# Substitutions in a minibinder against a PIN family toxin

A phenylalanine on one of the target's helices marked the centre of this site, its ring surrounded by side chains from the binder. Another phenylalanine and a tryptophan continued the nonpolar surface, with charged residues along its borders. The target was a putative bacterial PIN family toxin from a toxin-antitoxin system, and the binder was a 66-residue miniprotein that approached it with helices 1 and 4.

Target sequence: MPPKLKVVLDTNVLVSGFINPLGPPGRILKALRQKKFVLVTTPSINQEILTVLNRPRLQYKYGLREHLFDAAFILWEEAQVIPDPAEVKVSRDPDDNKFLAAARAGSANYLVTGDINDLLILGRYENTRIVSPAQFMDLLTDPDFGTK

Starting binder sequence: RDFKELRAKLRRFIGYLREALSGLRPEWAEMSPEDILQEAWVRSQLARVLRYRYGLSDEDVAEFLQ

This is the structural model for those sequences.
Amino acid sequence: MPPKLKVVLDTNVLVSGFINPLGPPGRILKALRQKKFVLVTTPSINQEILTVLNRPRLQYKYGLREHLFDAAFILWEEAQVIPDPAEVKVSRDPDDNKFLAAARAGSANYLVTGDINDLLILGRYENTRIVSPAQFMDLLTDPDFGTK
Amino acid sequence: RDFKELRAKLRRFIGYLREALSGLRPEWAEMSPEDILQEAWVRSQLARVLRYRYGLSDEDVAEFLQ
Repeated sequence: MPPKLKVVLDTNVLVSGFINPLGPPGRILKALRQKKFVLVTTPSINQEILTVLNRPRLQYKYGLREHLFDAAFILWEEAQVIPDPAEVKVSRDPDDNKFLAAARAGSANYLVTGDINDLLILGRYENTRIVSPAQFMDLLTDPDFGTK
Repeated sequence: RDFKELRAKLRRFIGYLREALSGLRPEWAEMSPEDILQEAWVRSQLARVLRYRYGLSDEDVAEFLQ
């Protein structure tokens, strides 16, 4: 059968999935746990995710400490971790370029982000489509997902 | 029941976890993965992973974490 599609998730998509499990980011995390796609990530992206989940304000407000172990395990077990690639200079925001670099180096089909101004406005980077969490959930529910 | 491959895999994960949580758990820098596996929080979280992701029974989880 055809290989699963490869996806880069920006940090806020994964973090928001723990905060709002019923919204699109949370449904994307559920799909990841169900192995509906392959998460592509890097050590730098993983460190950012865990750092954000460890922030005291988020821990207090959302109880995210309980999910820190789960996030670490998902990133280690479920993800295809590639070495940090050479930087790209596509977005004016240096923090966004690591997701584009990961998508290129990992041959990702999709980059999922809520960043309208710096990432979504690009629409595509090389062979990677850049989509919102809601758009990606629409793709996941398409009967043709993973077969094209 | 032989958990050899799963134990090796989870030991590697604990090594990753030690590095990933070094800011929260600086005392872990002095501990082996085996020592970290004895931490109550780690054992509690591993029991949950073993049950729900690997489908182990309560008895197998207890044996694994022994």

All structures and binding outcomes here were predicted, with no affinity measurements behind them. Each candidate carried one substitution in the binder and was compared with the parent, the best design up to that point.

## Lysine 9 to aspartate

The binder's Lys9, in helix 1, lay against the target's Trp76 and formed a salt bridge with its Glu77. Changing it to aspartate was likely a setback for binding. Asp9 only grazed Trp76, the salt bridge disappeared, and the binder's Arg53 left the target's Phe73. Lysine probably suited this spot because its long chain could cover a ring while delivering positive charge to a carboxylate. Aspartate could do neither.

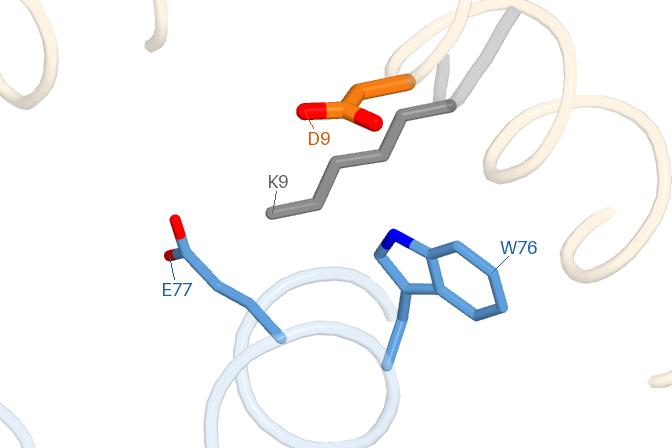
Lysine 9 to aspartate near Trp76 and Glu77, with the old side chain in gray, the new one in orange and target residues in blue. Dashes in these pictures mark polar contacts in a single prediction; the discussion ignores those that don't recur across predictions.

## Phenylalanine 13 to tyrosine

The binder's Phe13 sat in helix 1 among the target's Phe69, Ala72, Phe73 and Trp76. Tyrosine here, compared with the parent, was predicted to reduce affinity sharply. No reliable binding arrangement emerged. Tyrosine adds only a hydroxyl, so this nonpolar hollow may have lacked either room or a hydrogen-bond partner for it.

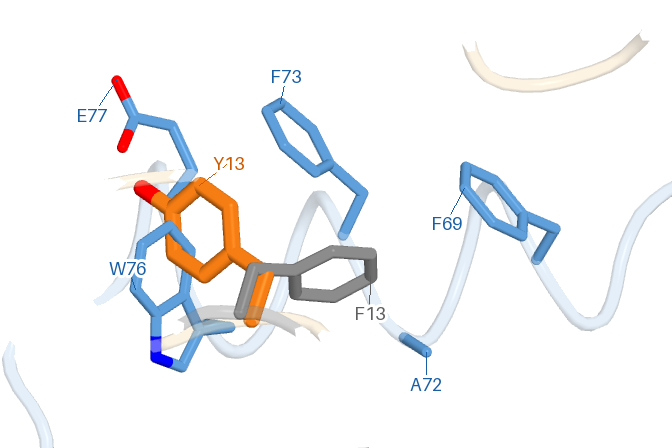
Phenylalanine 13 to tyrosine, overlaid on the parent's pose, with target Phe69, Ala72, Phe73 and Trp76.

## Tyrosine 16 to alanine

One helical turn along, the binder's Tyr16 rested on the target's Ala72 and Trp76. On this prediction, alanine would make binding weaker. Ala16 still reached Trp76, and the binder's Ala20 joined it, but the binder's Lys9 and Phe13 lost their packing with that tryptophan and its Leu10 left the target's Phe73. The ring may have helped seat the whole helix.

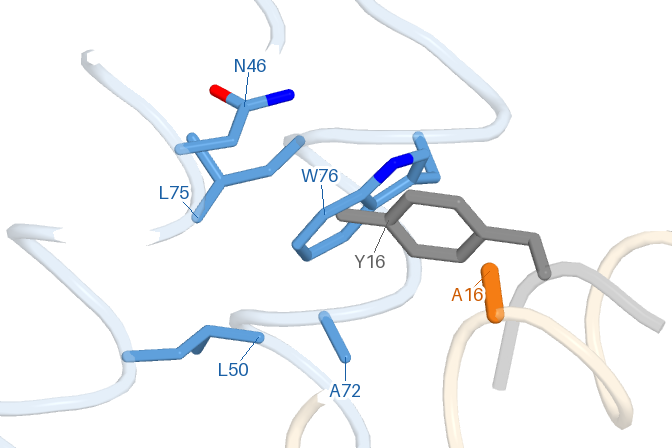
Tyrosine 16 to alanine beside target Ala72, Leu75 and Trp76.

## Arginine 12 to tryptophan

The binder's Arg12, also in helix 1, only brushed the target's Trp76. The prediction made tryptophan a likely step backward. Trp12 was just as marginal a contact, and the binder's Leu10 lost touch with the target's Phe73. A large ring apparently offered little from the fringe of the interface, though the contacts did not fully explain the decline.

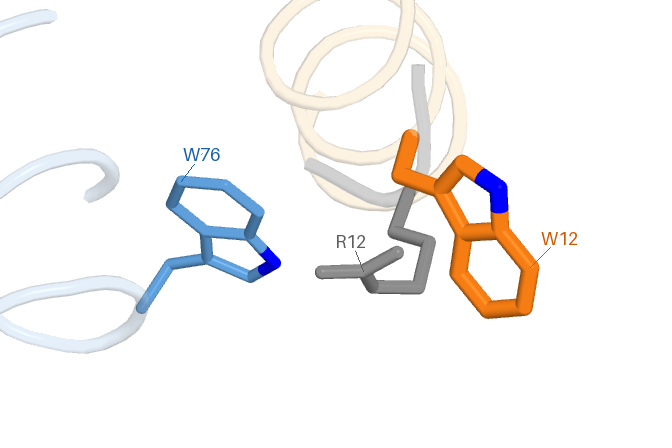
Arginine 12 to tryptophan near target Trp76.

## Tyrosine 54 to leucine

In helix 4, the binder's Tyr54 leaned on the target's Phe73. Leucine was predicted to lower affinity relative to the parent. Leu54 kept that contact, but the binder's Leu10 and Arg53 lost theirs with Phe73, and its Tyr16 left the target's Ala72. The broad tyrosine ring probably supported the surrounding packing better than a branched side chain could.

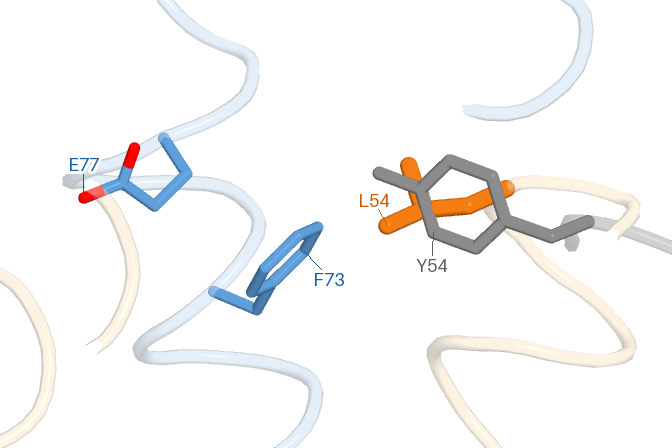
Tyrosine 54 to leucine with target Phe73 and Glu77.

## Tyrosine 16 to leucine

This candidate put leucine in place of the binder's Tyr16, over the target's Ala72 and Trp76. By the prediction, binding would be much weaker, and the complex could not be modelled with confidence. Since alanine had also fallen short, a flat ring seemed to matter more than greasiness alone. Why leucine fared worse than alanine was unclear.

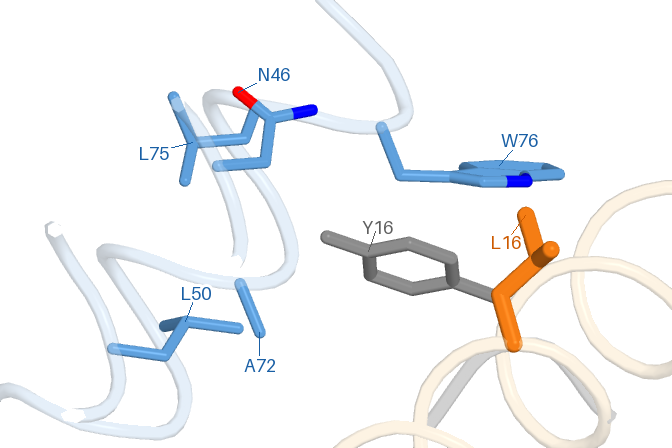
Tyrosine 16 to leucine, overlaid on the parent's pose, with target Ala72, Leu75 and Trp76.

## Tyrosine 16 to phenylalanine

Phenylalanine removed just the hydroxyl from the binder's ring at Ala72 and Trp76 of the target. For binding, this was likely a wash, and the parent stayed. Phe16 kept those partners and added the target's Leu75. Elsewhere, the binder's Ser22 hydrogen-bonded to the target's Gln47 and its Leu24 met Thr51, while its Leu17 left Phe69. Together, the variants at position 16 suggested that the aromatic ring mattered and the hydroxyl was dispensable.

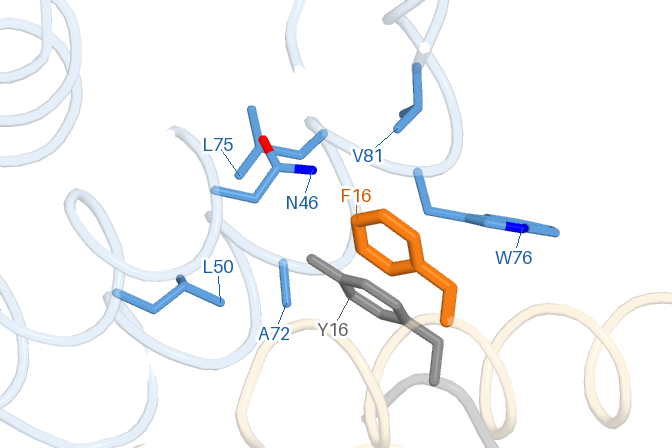
Tyrosine 16 to phenylalanine among target Ala72, Leu75 and Trp76.

## Phenylalanine 13 to serine

Serine replaced the binder's Phe13, which had contacted the target's Phe69, Ala72, Phe73 and Trp76. Against the parent, it was predicted to cut affinity severely. The binder had no dependable placement. A small polar side chain would presumably leave the hollow empty and put a hydroxyl among nonpolar neighbours.

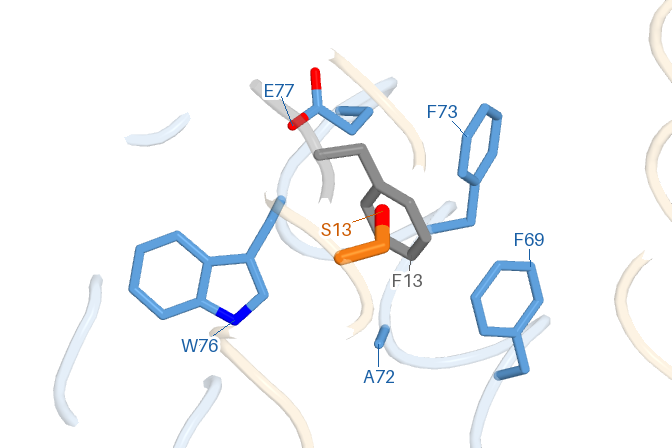
Phenylalanine 13 to serine with target Phe69, Ala72, Phe73 and Trp76.

## Leucine 17 to arginine

The binder's Leu17, in helix 1, was one of the side chains around the target's Phe69. On this prediction, arginine would make binding far weaker. The modelled arrangement was too uncertain to read contacts from. A long, charged side chain was probably a poor substitute for compact hydrocarbon so near the centre of the patch.

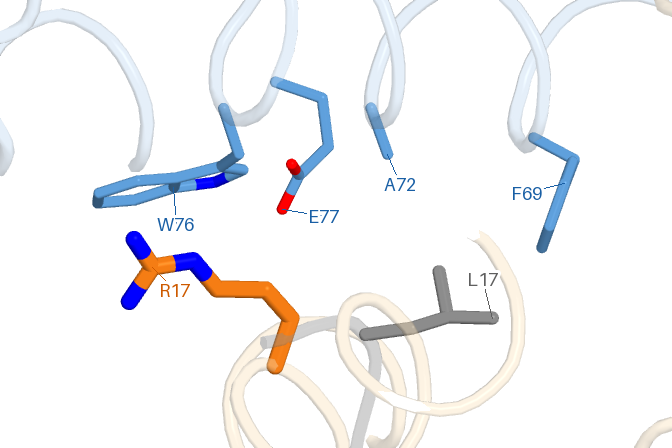
Leucine 17 to arginine with target Phe69, Ala72 and Trp76.

## Glutamine 45 to asparagine

The binder's Gln45 met the target's Phe69 from helix 4. Shortening it to asparagine was likely an improvement in binding, and this candidate became the parent. Asn45 still touched Phe69, and no contact change explained the gain. Perhaps the same amide, one methylene shorter, fitted more comfortably between the helices.

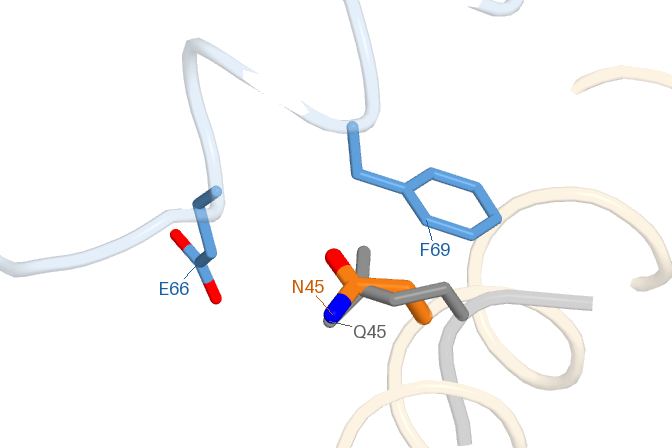
Glutamine 45 to asparagine beside target Glu66 and Phe69.

## Leucine 17 to alanine

In the new parent, the binder's Leu17, next to the target's Phe69, was trimmed to alanine. This was predicted to reduce affinity greatly, and no trustworthy complex resulted. Alanine carries no charge, so arginine's charge was probably not the whole story at this position. Both results fitted a need for nonpolar bulk of about leucine's size.

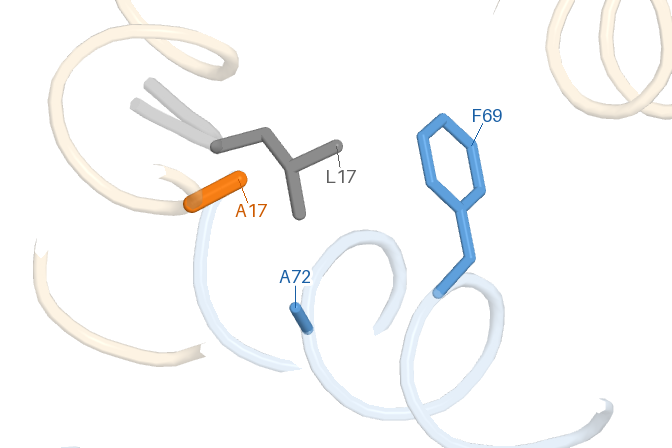
Leucine 17 to alanine with target Phe69 and Ala72.

## Asparagine 45 to histidine

The binder's Asn45, against the target's Phe69, was changed to histidine. According to the prediction, binding would be much weaker. Yet His45 kept Phe69, lay against the target's Glu66 and hydrogen-bonded to that residue's backbone, while the binder's Leu24 gained the target's Thr51. These contacts did not explain the loss, although a rigid ring may have been awkward where a short amide had fitted.

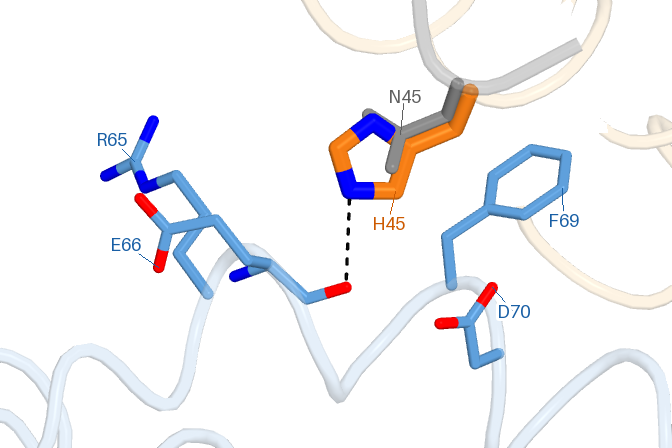
Asparagine 45 to histidine with target Arg65, Glu66, Phe69 and Asp70.

## Phenylalanine 13 to histidine

Histidine put a different ring in place of the binder's Phe13, amid the target's Phe69, Ala72, Phe73 and Trp76. It was likely a major setback for binding, with the binder's position left unresolved. Like tyrosine and serine, histidine brought polar atoms into a nonpolar hollow, and being aromatic apparently did not compensate.

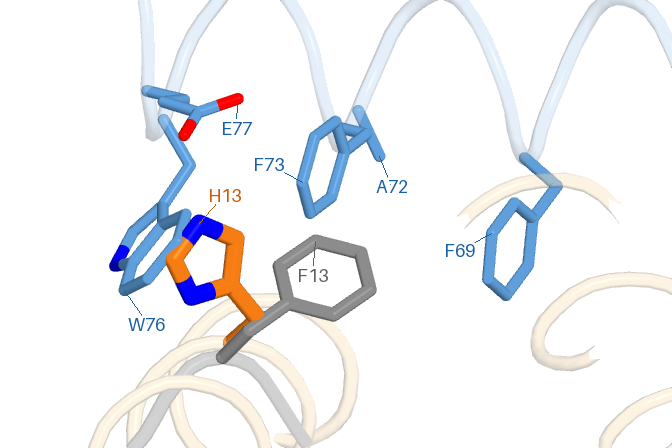
Phenylalanine 13 to histidine, overlaid on the parent's pose, with target Phe69, Ala72, Phe73 and Trp76.

## Arginine 53 to glutamate

The binder's Arg53, in helix 4, touched the target's Phe73 and formed salt bridges with its Glu77 and Glu78, but also sat near the like charge of its Arg33. Glutamate, compared with the parent, was predicted to preserve affinity, and was not carried forward. Glu53 gave up the old contacts and formed a salt bridge with Arg33. With both charges on offer from the target, the gains and losses probably cancelled.

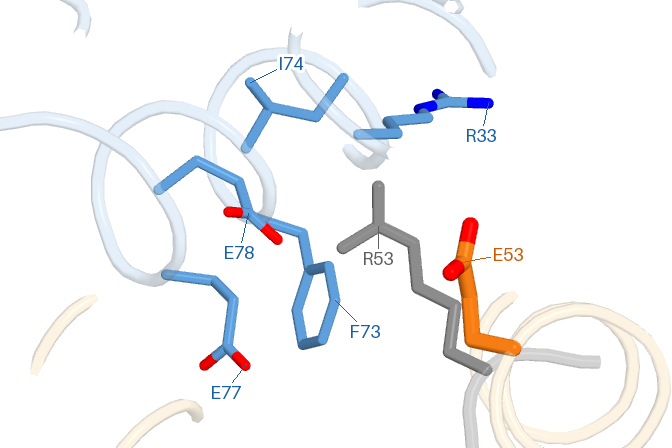
Arginine 53 to glutamate among target Arg33, Phe73, Glu77 and Glu78.

## Phenylalanine 13 to leucine

Here the binder's Phe13, which spanned the target's Phe69, Ala72, Phe73 and Trp76, became leucine. On this prediction, binding would be weaker, though less drastically than with the polar replacements. Leu13 reached only Ala72 and Phe73. The binder's Leu17 and Leu21 picked up nearby contacts, but its Lys9, Tyr16 and Trp41 lost packing with the target's Trp76, Ala72 and Phe69, respectively. Leucine seemed to have suitable chemistry but too little breadth to fill the hollow.

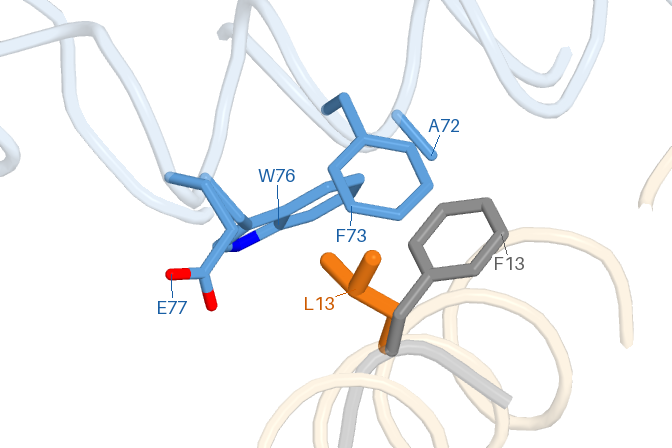
Phenylalanine 13 to leucine, with the old binder overlaid on the new pose, beside target Ala72, Phe73 and Trp76.

## Asparagine 45 to phenylalanine

Phenylalanine replaced the binder's Asn45 beside the target's Phe69. The prediction made this a likely large setback. Phe45 touched Phe69, as the binder's Val42 now did, and its Leu24 reached the target's Thr51, but its Leu46 lost contact with Phe69. Asparagine had outperformed glutamine and both rings, which suggested that space here was limited.

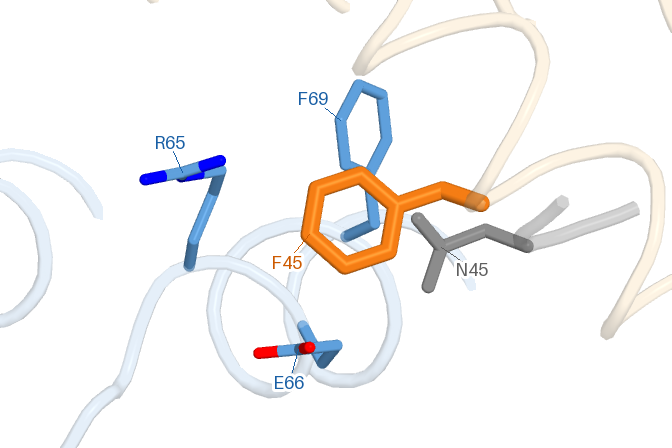
Asparagine 45 to phenylalanine with target Arg65, Glu66 and Phe69.

## Leucine 10 to histidine

The binder's Leu10 rested against the target's Phe73 from helix 1. Histidine was predicted to leave affinity far below the parent's. No convincing binding mode was found. A polar ring may have disturbed the nonpolar cover over Phe73, or the packing of the binder's own helices.

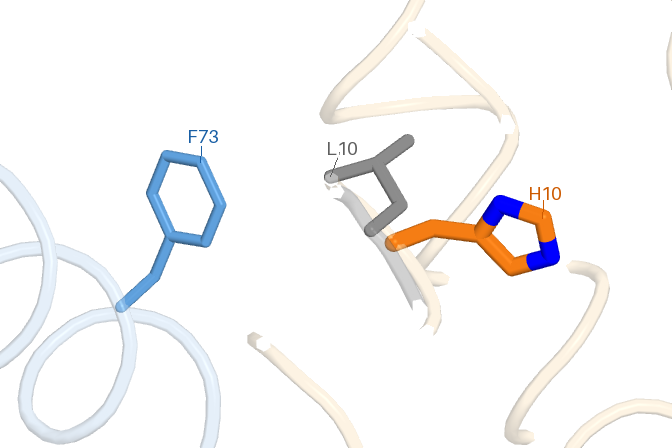
Leucine 10 to histidine, overlaid on the parent's pose, with target Phe73.

## Leucine 24 to phenylalanine

At the end of helix 1, the binder's Leu24 touched the target's Asn54. On this prediction, phenylalanine would make binding stronger, and the candidate became the parent. Phe24 kept Asn54 and extended onto the target's Leu50 and Thr51. This edge of the site apparently had room for a ring, which could cover surface that leucine had left open.

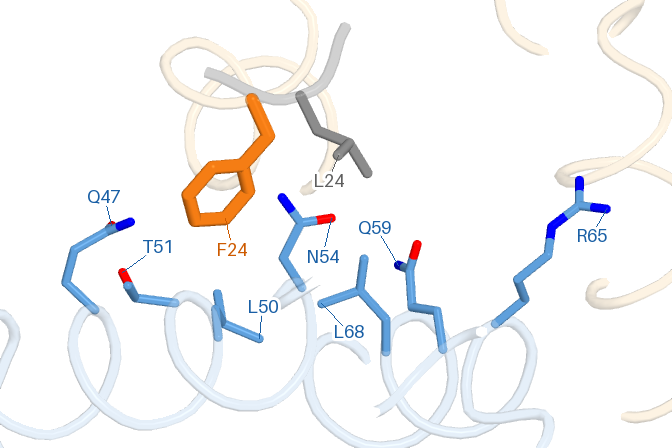
Leucine 24 to phenylalanine with target Leu50, Thr51 and Asn54.

## Arginine 25 to phenylalanine

The binder's Arg25, in the loop after helix 1, had no consistent contact with the target. Phenylalanine was likely an improvement in binding and was carried forward. Phe25 lay against the target's Arg65. The binder's Asn45 gained a hydrogen bond to the backbone of the target's Leu64, while its Trp41 lost contact with the target's Leu68. An aromatic face can pair favorably with arginine's flat, positive end, so the substitution may have turned an idle position into a useful one.

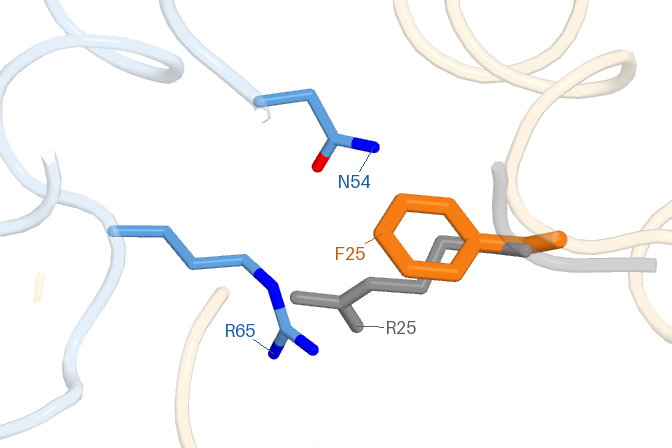
Arginine 25 to phenylalanine near target Asn54 and Arg65.

## The resulting design

The best design overall combined glutamine 45 to asparagine, leucine 24 to phenylalanine and arginine 25 to phenylalanine. It was predicted to bind far better than the starting design, with a confidently modelled interface.

Final binder sequence: RDFKELRAKLRRFIGYLREALSGFFPEWAEMSPEDILQEAWVRSNLARVLRYRYGLSDEDVAEFLQ

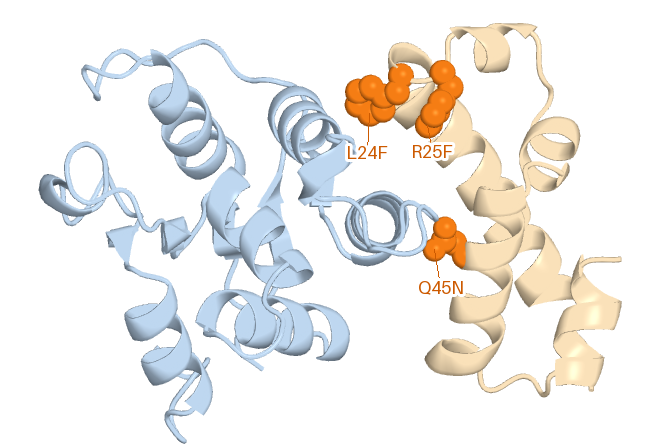
The whole final complex, with the target in pale blue, the binder in pale orange and the side chains that differ from the start as orange spheres.

## What this target wanted from a binder

The predictions favored close nonpolar cover over the target's Phe69, Ala72, Phe73 and Trp76. On the binder, that meant phenylalanine at 13, leucine at 10 and 17, an aromatic ring at 16 and tyrosine over leucine at 54. The binder's Trp41, Leu46 and Val49 also lined this patch but were never varied.

Near the target's Phe69, the predictions preferred a short amide at binder position 45. At the edge, they favored phenylalanine at 24, facing the target's Leu50, Thr51 and Asn54, and at 25, facing its Arg65. Lysine suited position 9 beside the target's Trp76 and Glu77, whereas position 53 accepted either charge.

The predictions argued against polar or smaller side chains in the central patch, rings at 45, aspartate at 9 and tryptophan at 12. Added bulk helped in these models only where it met open target surface at the rim.